# Redesigning a nanobody against TsaE

The target is tRNA threonylcarbamoyladenosine biosynthesis protein TsaE, from Flavobacteriales: MEIVIGELSELKAKVTQIIKELPQGLIVVDGAMGAGKTTLIAEICRQLDVTDEPMSPTYPIINEYYSSSYGSIYHIDCYRLESEAEAQNIGMEDYLYSGSYCFVEWADNIKKLLPDNYVRVIVQARENIRIITIDK

The starting nanobody, numbered sequentially along its chain: QVQLVESGGGLVQVGGSLRLSCVVSGSISSRYSMGWYRQAPGKRREMVADIRMSGKLNYAGSVKGRFTISRDNAKKTSYLQMNNVKPEDTGVYYCRLVGRSDYWGQGTQVTVSS

Co-folded model of the target and the binder:
Amino acid sequence: MEIVIGELSELKAKVTQIIKELPQGLIVVDGAMGAGKTTLIAEICRQLDVTDEPMSPTYPIINEYYSSSYGSIYHIDCYRLESEAEAQNIGMEDYLYSGSYCFVEWADNIKKLLPDNYVRVIVQARENIRIITIDK
Amino acid sequence: QVQLVESGGGLVQVGGSLRLSCVVSGSISSRYSMGWYRQAPGKRREMVADIRMSGKLNYAGSVKGRFTISRDNAKKTSYLQMNNVKPEDTGVYYCRLVGRSDYWGQGTQVTVSS
């Protein structure tokens, strides 16, 4: 499925469409640096009823949020991760295998730790637009 | 190959207790989480409780203190003990196993009557 976001003002409406394709579970968000991955994840979390109060993270790479509708929601940014062994040592697999909404940026850095089944969201930036591809 | 079969659902009075069981058949790795979800009519499927790979237990706020999740690894069975049930606990309860693949049971109905 492909969704085009022509300008930032469209983000909320387009994310409402995107969420219908995102079952509760592991969601890998791919894209180049600056493509808008973090902005997209933030709006998705907002529409999943995440509260403004962040839960205290156990580790800097793993952000935990609470949703009144879905319980715990995780956002993991593997950009600065030094090794898969580091991910295992901090217990990242508990989040990847949790069944909760778990959004992972830079998942190539943890390929061997990923479950077999997950939804992949690809964010591509082209000048003033973003192209969002959902690969199930 | 892998199947999850829930049992123990039925009619229960407000304030009563019910125990749900989920039996896993087939071959699974040792790395998985296991949990219970529920869906009331017209509502989204929500997490009720789970057991993480580390063994940590996690509960929805609405059931904390009333429900207890457990598992018997030798029997490949998960249990949800539901105590002091309320009308809002009515729904279809689904067992879920998240391992190398993601598996769901077919669901068991729980109806809380006054």

All structures and binding outcomes here are computed predictions, with no experiments behind them.

## 1. Position 52

Problem: In CDR2, binder R52 hydrogen-bonds to target Y74 and rests against target D94 and S98. What would you expect R to Q at position 52 to do to binding?

Solution: Predicted binding strengthens, and this candidate becomes the template for further replacements. Q52 keeps the Y74 bond and the S98 contact, and adds a hydrogen bond to target S100. Binder R31 also gains a salt bridge to D94. The shorter amide seems to suit this polar patch.

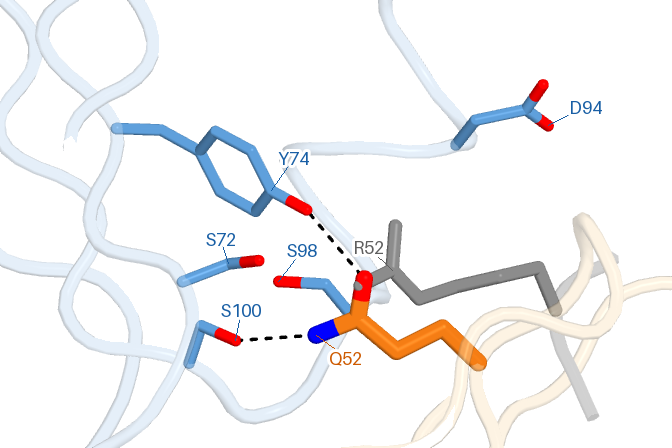
R to Q at position 52 near target Y74, S98 and S100, with the old side chain gray, the new one orange and target residues blue. Each close-up shows one of several predicted models, with close polar atoms joined by dashes; the description keeps to bonds found in a majority of the models.

## 2. Positions 31 and 96

Problem: Binder R31 in CDR1 forms salt bridges with target E93 and D94, while R96 in CDR3 hydrogen-bonds to the backbone of target Q24. Do R to S at position 31 and R to H at position 96 strengthen the binder's hold?

Solution: No, predicted binding is far weaker, and the template stays. No reliable pose emerges. Losing two positive charges, one facing an acidic patch, is a plausible cause.

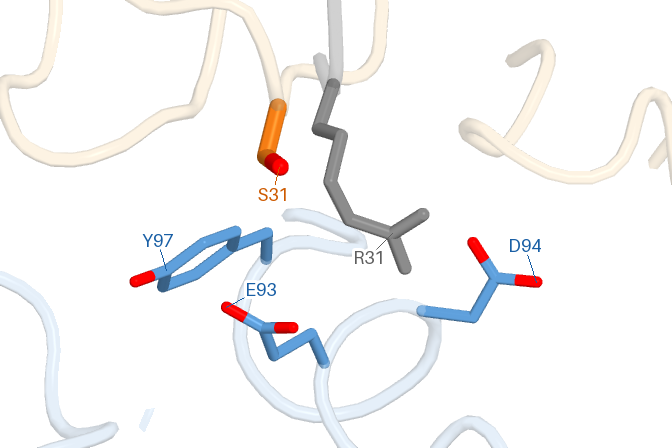
R to S at position 31, near target E93, D94 and Y97.

## 3. Positions 98 and 101

Problem: In CDR3, V98 lies against target Y97 and G99, and S101 hydrogen-bonds to target D116. How do V to F at position 98 and S to P at position 101 affect complex formation?

Solution: It is predicted to be strongly disfavoured, so both are dropped. The binder's placement is uncertain. The ring may crowd the interface, or proline may distort the loop.

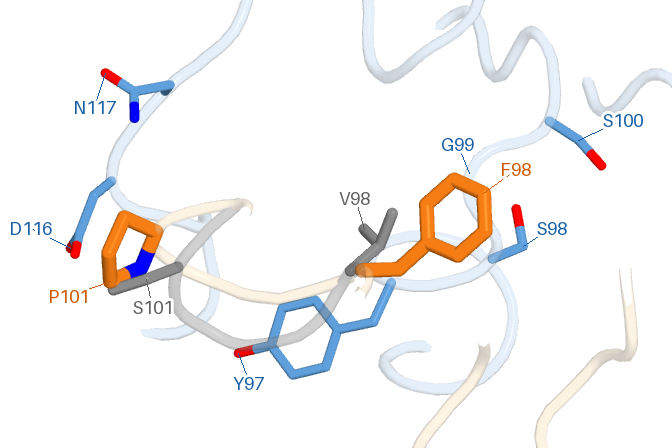
V to F at position 98 and S to P at position 101, overlaid on the template's pose near target Y97 and D116.

## 4. Positions 31 and 53

Problem: Binder R31 pairs with target E93 and D94, and M53 in CDR2 touches target D94 and Y97. Are R to K at position 31 and M to P at position 53 bad news?

Solution: No, predicted binding rises, and both join the template. K31 keeps the D94 salt bridge and touches Y97, while P53 contacts target D94, Y97 and S98. Binder S33 and Q52 gain hydrogen bonds to the target's backbone. Proline may steady the loop while lysine preserves the charge, though neither can take sole credit.

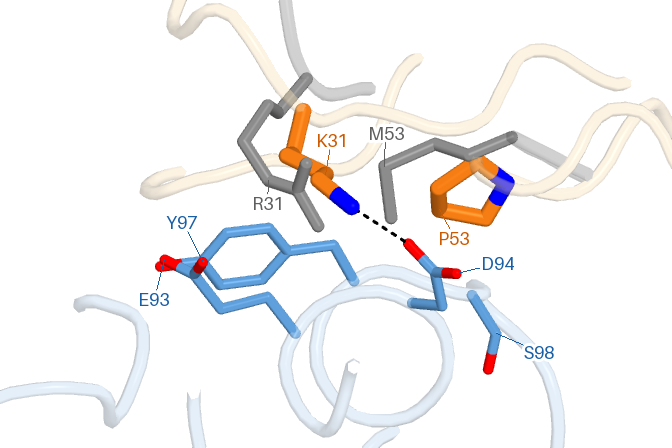
R to K at position 31 and M to P at position 53, near target E93, D94 and Y97.

## 5. Positions 52 and 98

Problem: Binder Q52 hydrogen-bonds to target Y74, S98 and S100, and binder V98 touches target Y97 and G99. Q to R at position 52 with V to L at position 98 would impair recognition. True?

Solution: Not true; predicted recognition improves, making this the template. The pose shifts. R52 bonds to Y74 and the backbone of target D94, L98 rests on Y97, and binder K31 switches its salt bridge to target E93. Since glutamine beats arginine in candidate 1, either leucine supplies the gain or the preference at 52 depends on its surroundings.

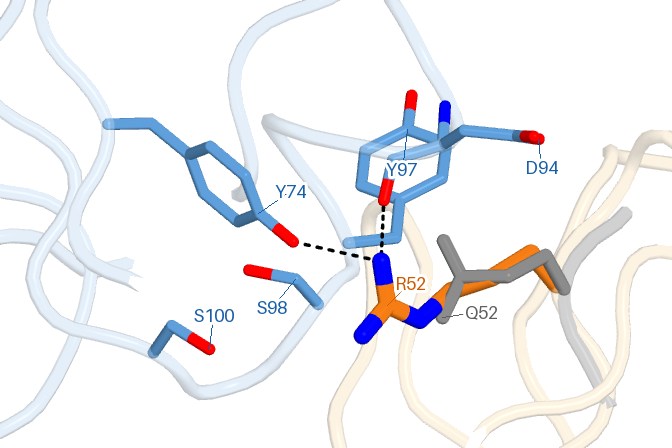
Q to R at position 52 near target Y74 and D94, with the old binder overlaid on the new pose.

## 6. Position 101

Problem: Binder S101 hydrogen-bonds to target D116. What, if anything, would you expect from S to T at position 101?

Solution: Predicted binding hardly moves, so serine stays. Threonine's hydroxyl offers the same bond, and its extra methyl apparently adds little.

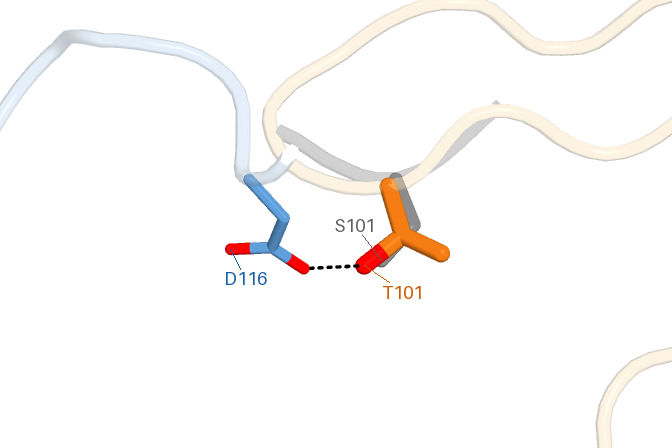
S to T at position 101, beside target D116.

## 7. Positions 53 and 98

Problem: Binder P53 sits against target E93 and D94, and binder L98 against target Y97. Do P to D at position 53 and L to W at position 98 tighten the hold?

Solution: No, modelled binding gets much weaker, and the template stands. There is no dependable pose to inspect. Aspartate could repel the acidic pair, and tryptophan could be too bulky.

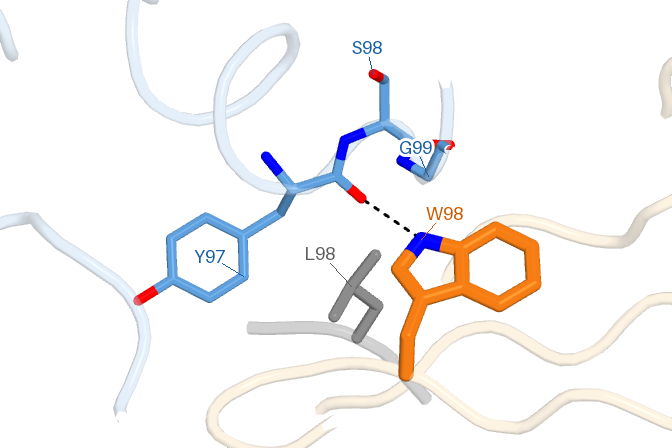
L to W at position 98, near target Y97, S98 and G99.

## 8. Positions 99 and 101

Problem: In CDR3, G99 grazes target Y97 and P115, and S101 bonds to target D116. What do you predict for G to S at position 99 with S to N at position 101?

Solution: Complex formation is predicted to be heavily disfavoured, and neither is kept. Binder S99 still makes little contact, N101 loses the D116 bond, and binder R100 loses its bond to target K112's backbone. The loop may need glycine's flexibility, but this pair cannot separate the causes.

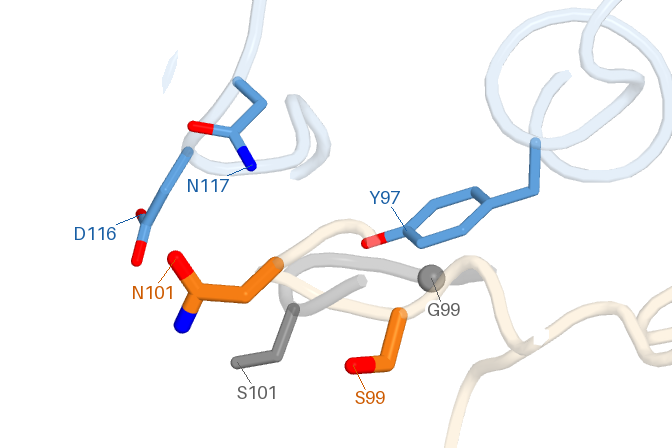
G to S at position 99 and S to N at position 101, near target Y97, D116 and N117.

## 9. Position 98

Problem: Binder L98 leans on target Y97. Is L to R at position 98 bad news for binding?

Solution: Yes, predicted binding suffers, so leucine stays. Arginine touches target Y97, S98 and G99 and bonds to the S98 backbone, while framework R44 loses its packing against target Y70. The added contacts don't explain the decline; perhaps partly burying a charge costs more than they repay.

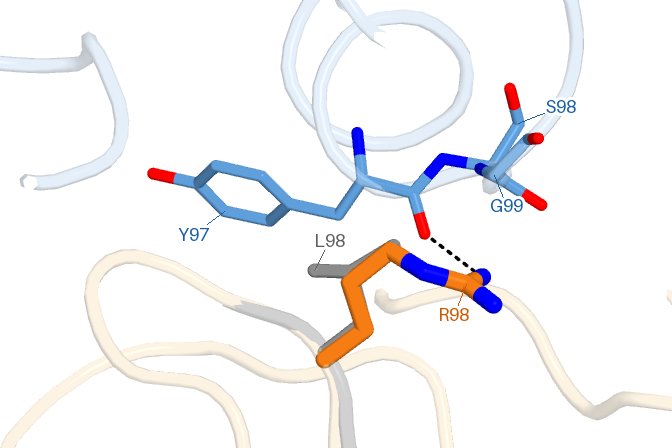
L to R at position 98, near target Y97, S98 and G99.

## 10. Positions 50 and 52

Problem: In CDR2, D50 skims target S98, while R52 bonds to target Y74 and the D94 backbone. D to T at position 50 with R to I at position 52 would impair recognition. True?

Solution: True, predicted recognition is impaired, and the template holds. In a shifted pose, T50 bonds to the S98 backbone. I52 retains arginine's packing but neither hydrogen bond, and binder K31 loses its salt bridge to target E93. A hydrocarbon at 52 probably serves this polar patch poorly.

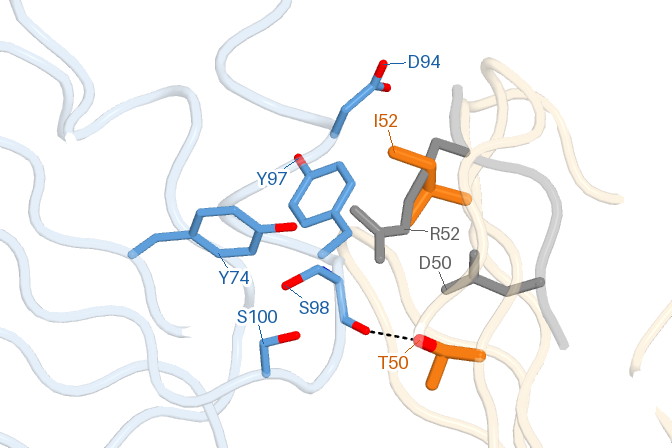
D to T at position 50 and R to I at position 52, near target Y74, D94 and S98.

## 11. Position 98

Problem: Binder L98 has one packing partner, target Y97. What would you expect L to Y at position 98 to do?

Solution: It weakens predicted binding and is set aside. Tyrosine reaches target G25, Y97, G99 and N117, bonding to the backbones of target L26 and N117. Meanwhile, binder S33, P53 and R100 each lose a contact, though other contacts form. Fitting the ring may unsettle the surrounding interface.

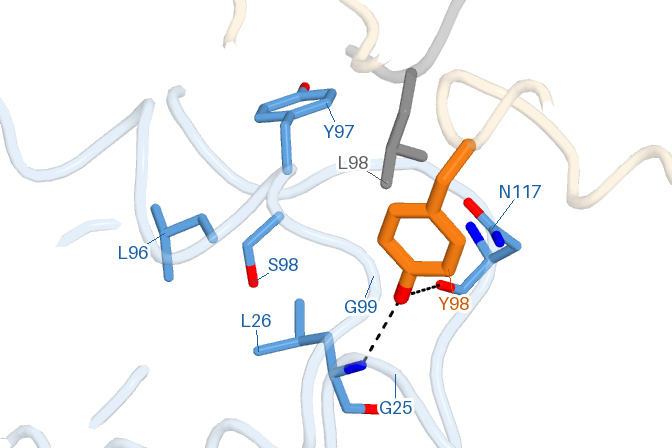
L to Y at position 98, near target G25, L26, Y97 and N117.

## 12. Position 99

Problem: Binder G99 only brushes target Y97 and P115. Does G to L at position 99 strengthen the hold?

Solution: No, computed binding falls sharply, so glycine remains. Leucine gains no real contact, and binder R100 again loses its bond to target K112. As in candidate 8, the loop may need a backbone shape that glycine adopts more easily than other residues.

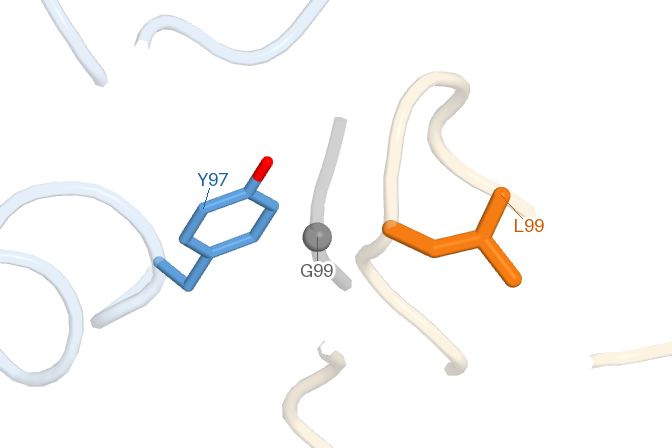
G to L at position 99, beside target Y97.

## 13. Position 100

Problem: R100 in CDR3 hydrogen-bonds to the backbones of target K112, L114 and D116, and forms a salt bridge with D116. How does R to Y at position 100 affect complex formation?

Solution: The complex is predicted to be far less favourable, and arginine stays. Tyrosine lies against target P115 and D116, keeping only the backbone-to-backbone bond with D116. Its ring apparently cannot replace a flexible, positive side chain donating hydrogen bonds to backbone carbonyls.

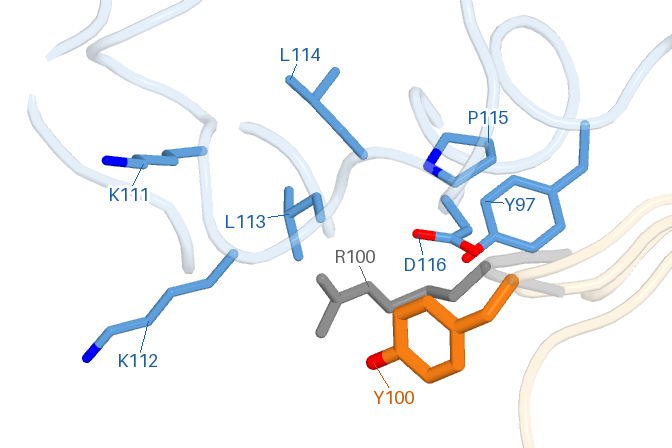
R to Y at position 100, near target K112, L114, P115 and D116.

## 14. Positions 52 and 98

Problem: Binder R52 bonds to target Y74 and D94, and binder L98 touches target Y97. Do R to L at position 52 and L to Y at position 98 spell trouble?

Solution: Yes, predicted binding suffers badly, and both are discarded. The pose shifts, L52 loses both hydrogen bonds, and Y98 again bonds to target L26 and N117. The drop exceeds that for tyrosine alone, suggesting that polar contacts at 52 matter.

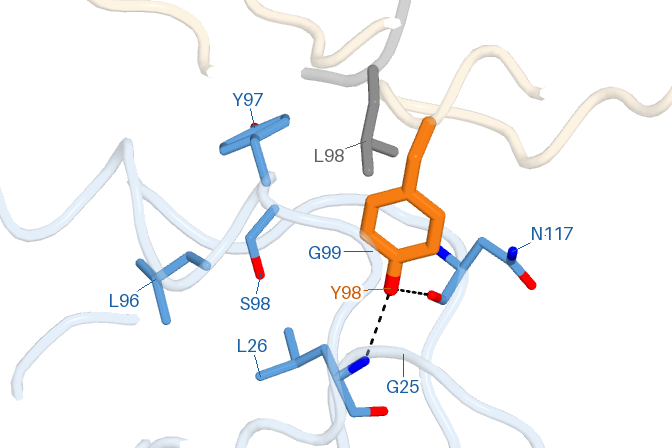
L to Y at position 98, with target L26, Y97 and N117.

## 15. Positions 31 and 53

Problem: Binder K31 forms a salt bridge with target E93, and binder P53 touches target E93 and D94. K to Y at position 31 with P to H at position 53 would impair recognition. True?

Solution: True, predicted recognition is severely impaired, leaving the template unchanged. No convincing pose is found. Losing lysine's charge, proline's compact rigidity or both could be responsible.

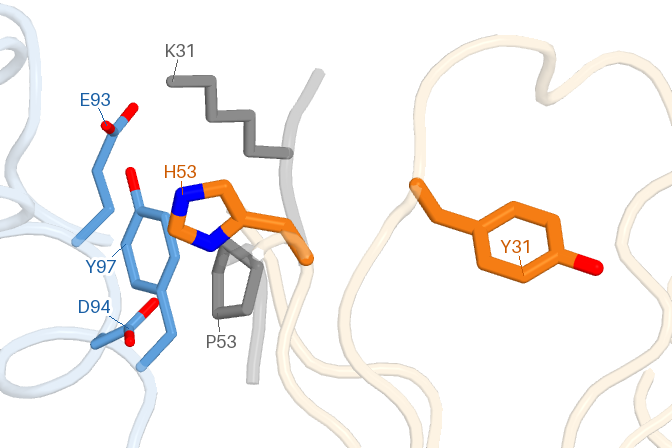
K to Y at position 31 and P to H at position 53, overlaid on the template's pose near target E93 and D94.

## 16. Positions 100 and 101

Problem: Binder R100 engages target K112, L114 and D116, and binder S101 bonds to D116. What would you expect from R to K at position 100 with S to G at position 101?

Solution: Predicted binding stays about level, and the template is retained. K100 keeps the L114 and D116 backbone bonds, while G101 makes little contact. The salt bridge, K112 bond and serine hydroxyl therefore look dispensable here, so losing the K112 bond is unlikely to explain candidates 8 and 12 by itself.

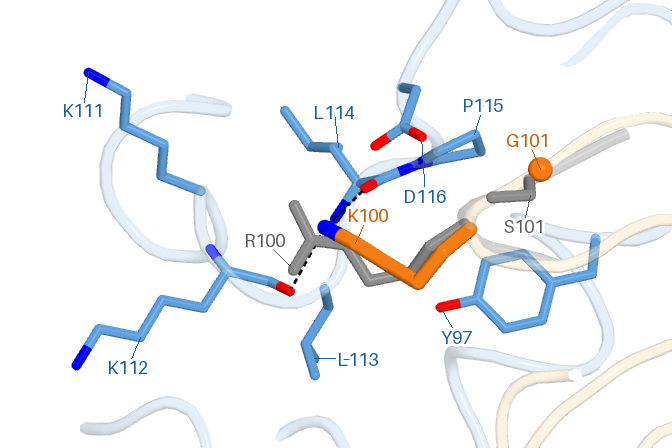
R to K at position 100 and S to G at position 101, near target K112, L114 and D116.

## 17. Positions 50 and 96

Problem: Binder D50 and R96 make only glancing contact with target S98 and G99, respectively. Do D to Y at position 50 and R to T at position 96 strengthen binding?

Solution: No, predicted binding is much weaker, and neither carries forward. No trustworthy pose results, and the sparse original contacts don't explain why. These residues may help shape the binder's own loops.

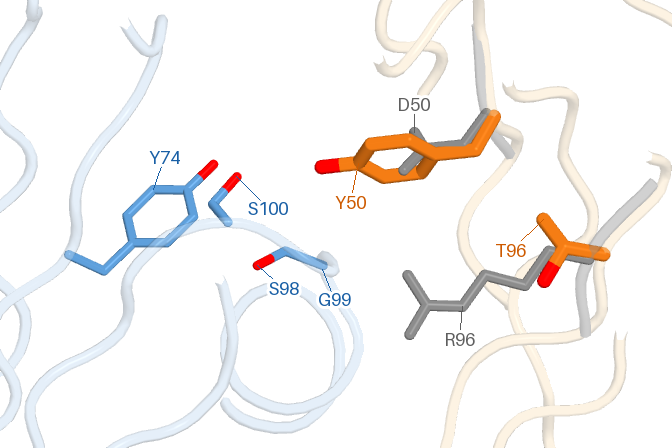
D to Y at position 50 and R to T at position 96, overlaid on the template's pose near target S98 and G99.

## 18. Positions 53 and 98

Problem: Binder P53 meets target E93 and D94, and binder L98 meets target Y97. What do you predict for P to N at position 53 with L to W at position 98?

Solution: Complex formation is predicted to be strongly disfavoured, and the template stays. The pose is again unresolved. Asparagine is neutral, so charge repulsion cannot explain both this result and candidate 7. Tryptophan's bulk and the loss of proline remain suspects.

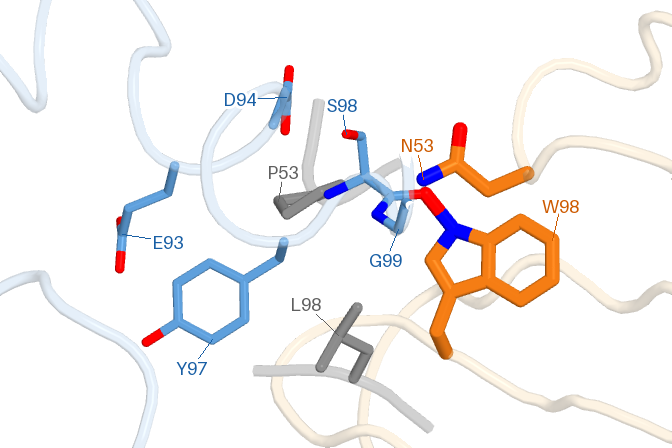
P to N at position 53 and L to W at position 98, near target E93, D94 and Y97.

## What the predictions favour

The best design is candidate 5, predicted to bind far better than the starting nanobody: QVQLVESGGGLVQVGGSLRLSCVVSGSISSKYSMGWYRQAPGKRREMVADIRPSGKLNYAGSVKGRFTISRDNAKKTSYLQMNNVKPEDTGVYYCRLLGRSDYWGQGTQVTVSS

It carries R to K at position 31, M to P at position 53 and V to L at position 98, with position 52 back at arginine.

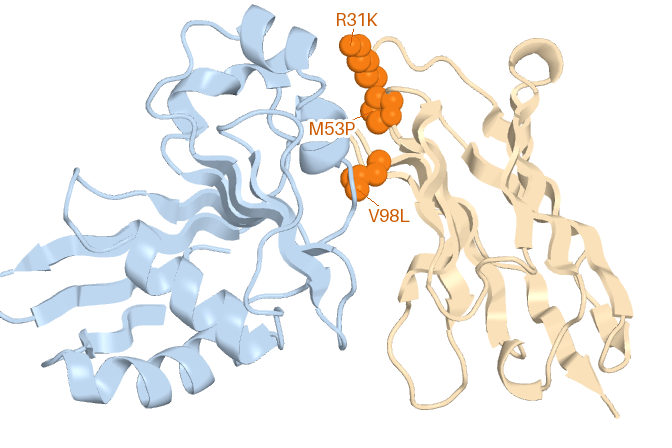
The final complex, with the target pale blue, the binder pale orange and side chains that differ from the start as orange spheres.

Facing the target's acidic E93 and D94, the predictions favour a positive residue at binder position 31 alongside a compact proline at 53, with binder S54 hydrogen-bonding to D94. Position 52 does best with a polar side chain that reaches target Y74, arginine or glutamine depending on context. Target Y97 is held by binder S33 and a medium-sized aliphatic residue at 98, while framework R44 rests on target Y70.

Further along CDR3, the predictions favour glycine at 99 and a long, positive side chain at 100 that reaches the backbone of target L114. Position 101 accepts serine, threonine or, alongside K100, glycine.

They argue against aromatic rings or arginine at binder position 98, hydrocarbons at 52, side chains at 99 and tyrosine at 100. Replacing binder D50 and R96 together is also risky. Against this target, a residue with little direct contact can matter greatly, and extra contacts do not guarantee better predicted binding.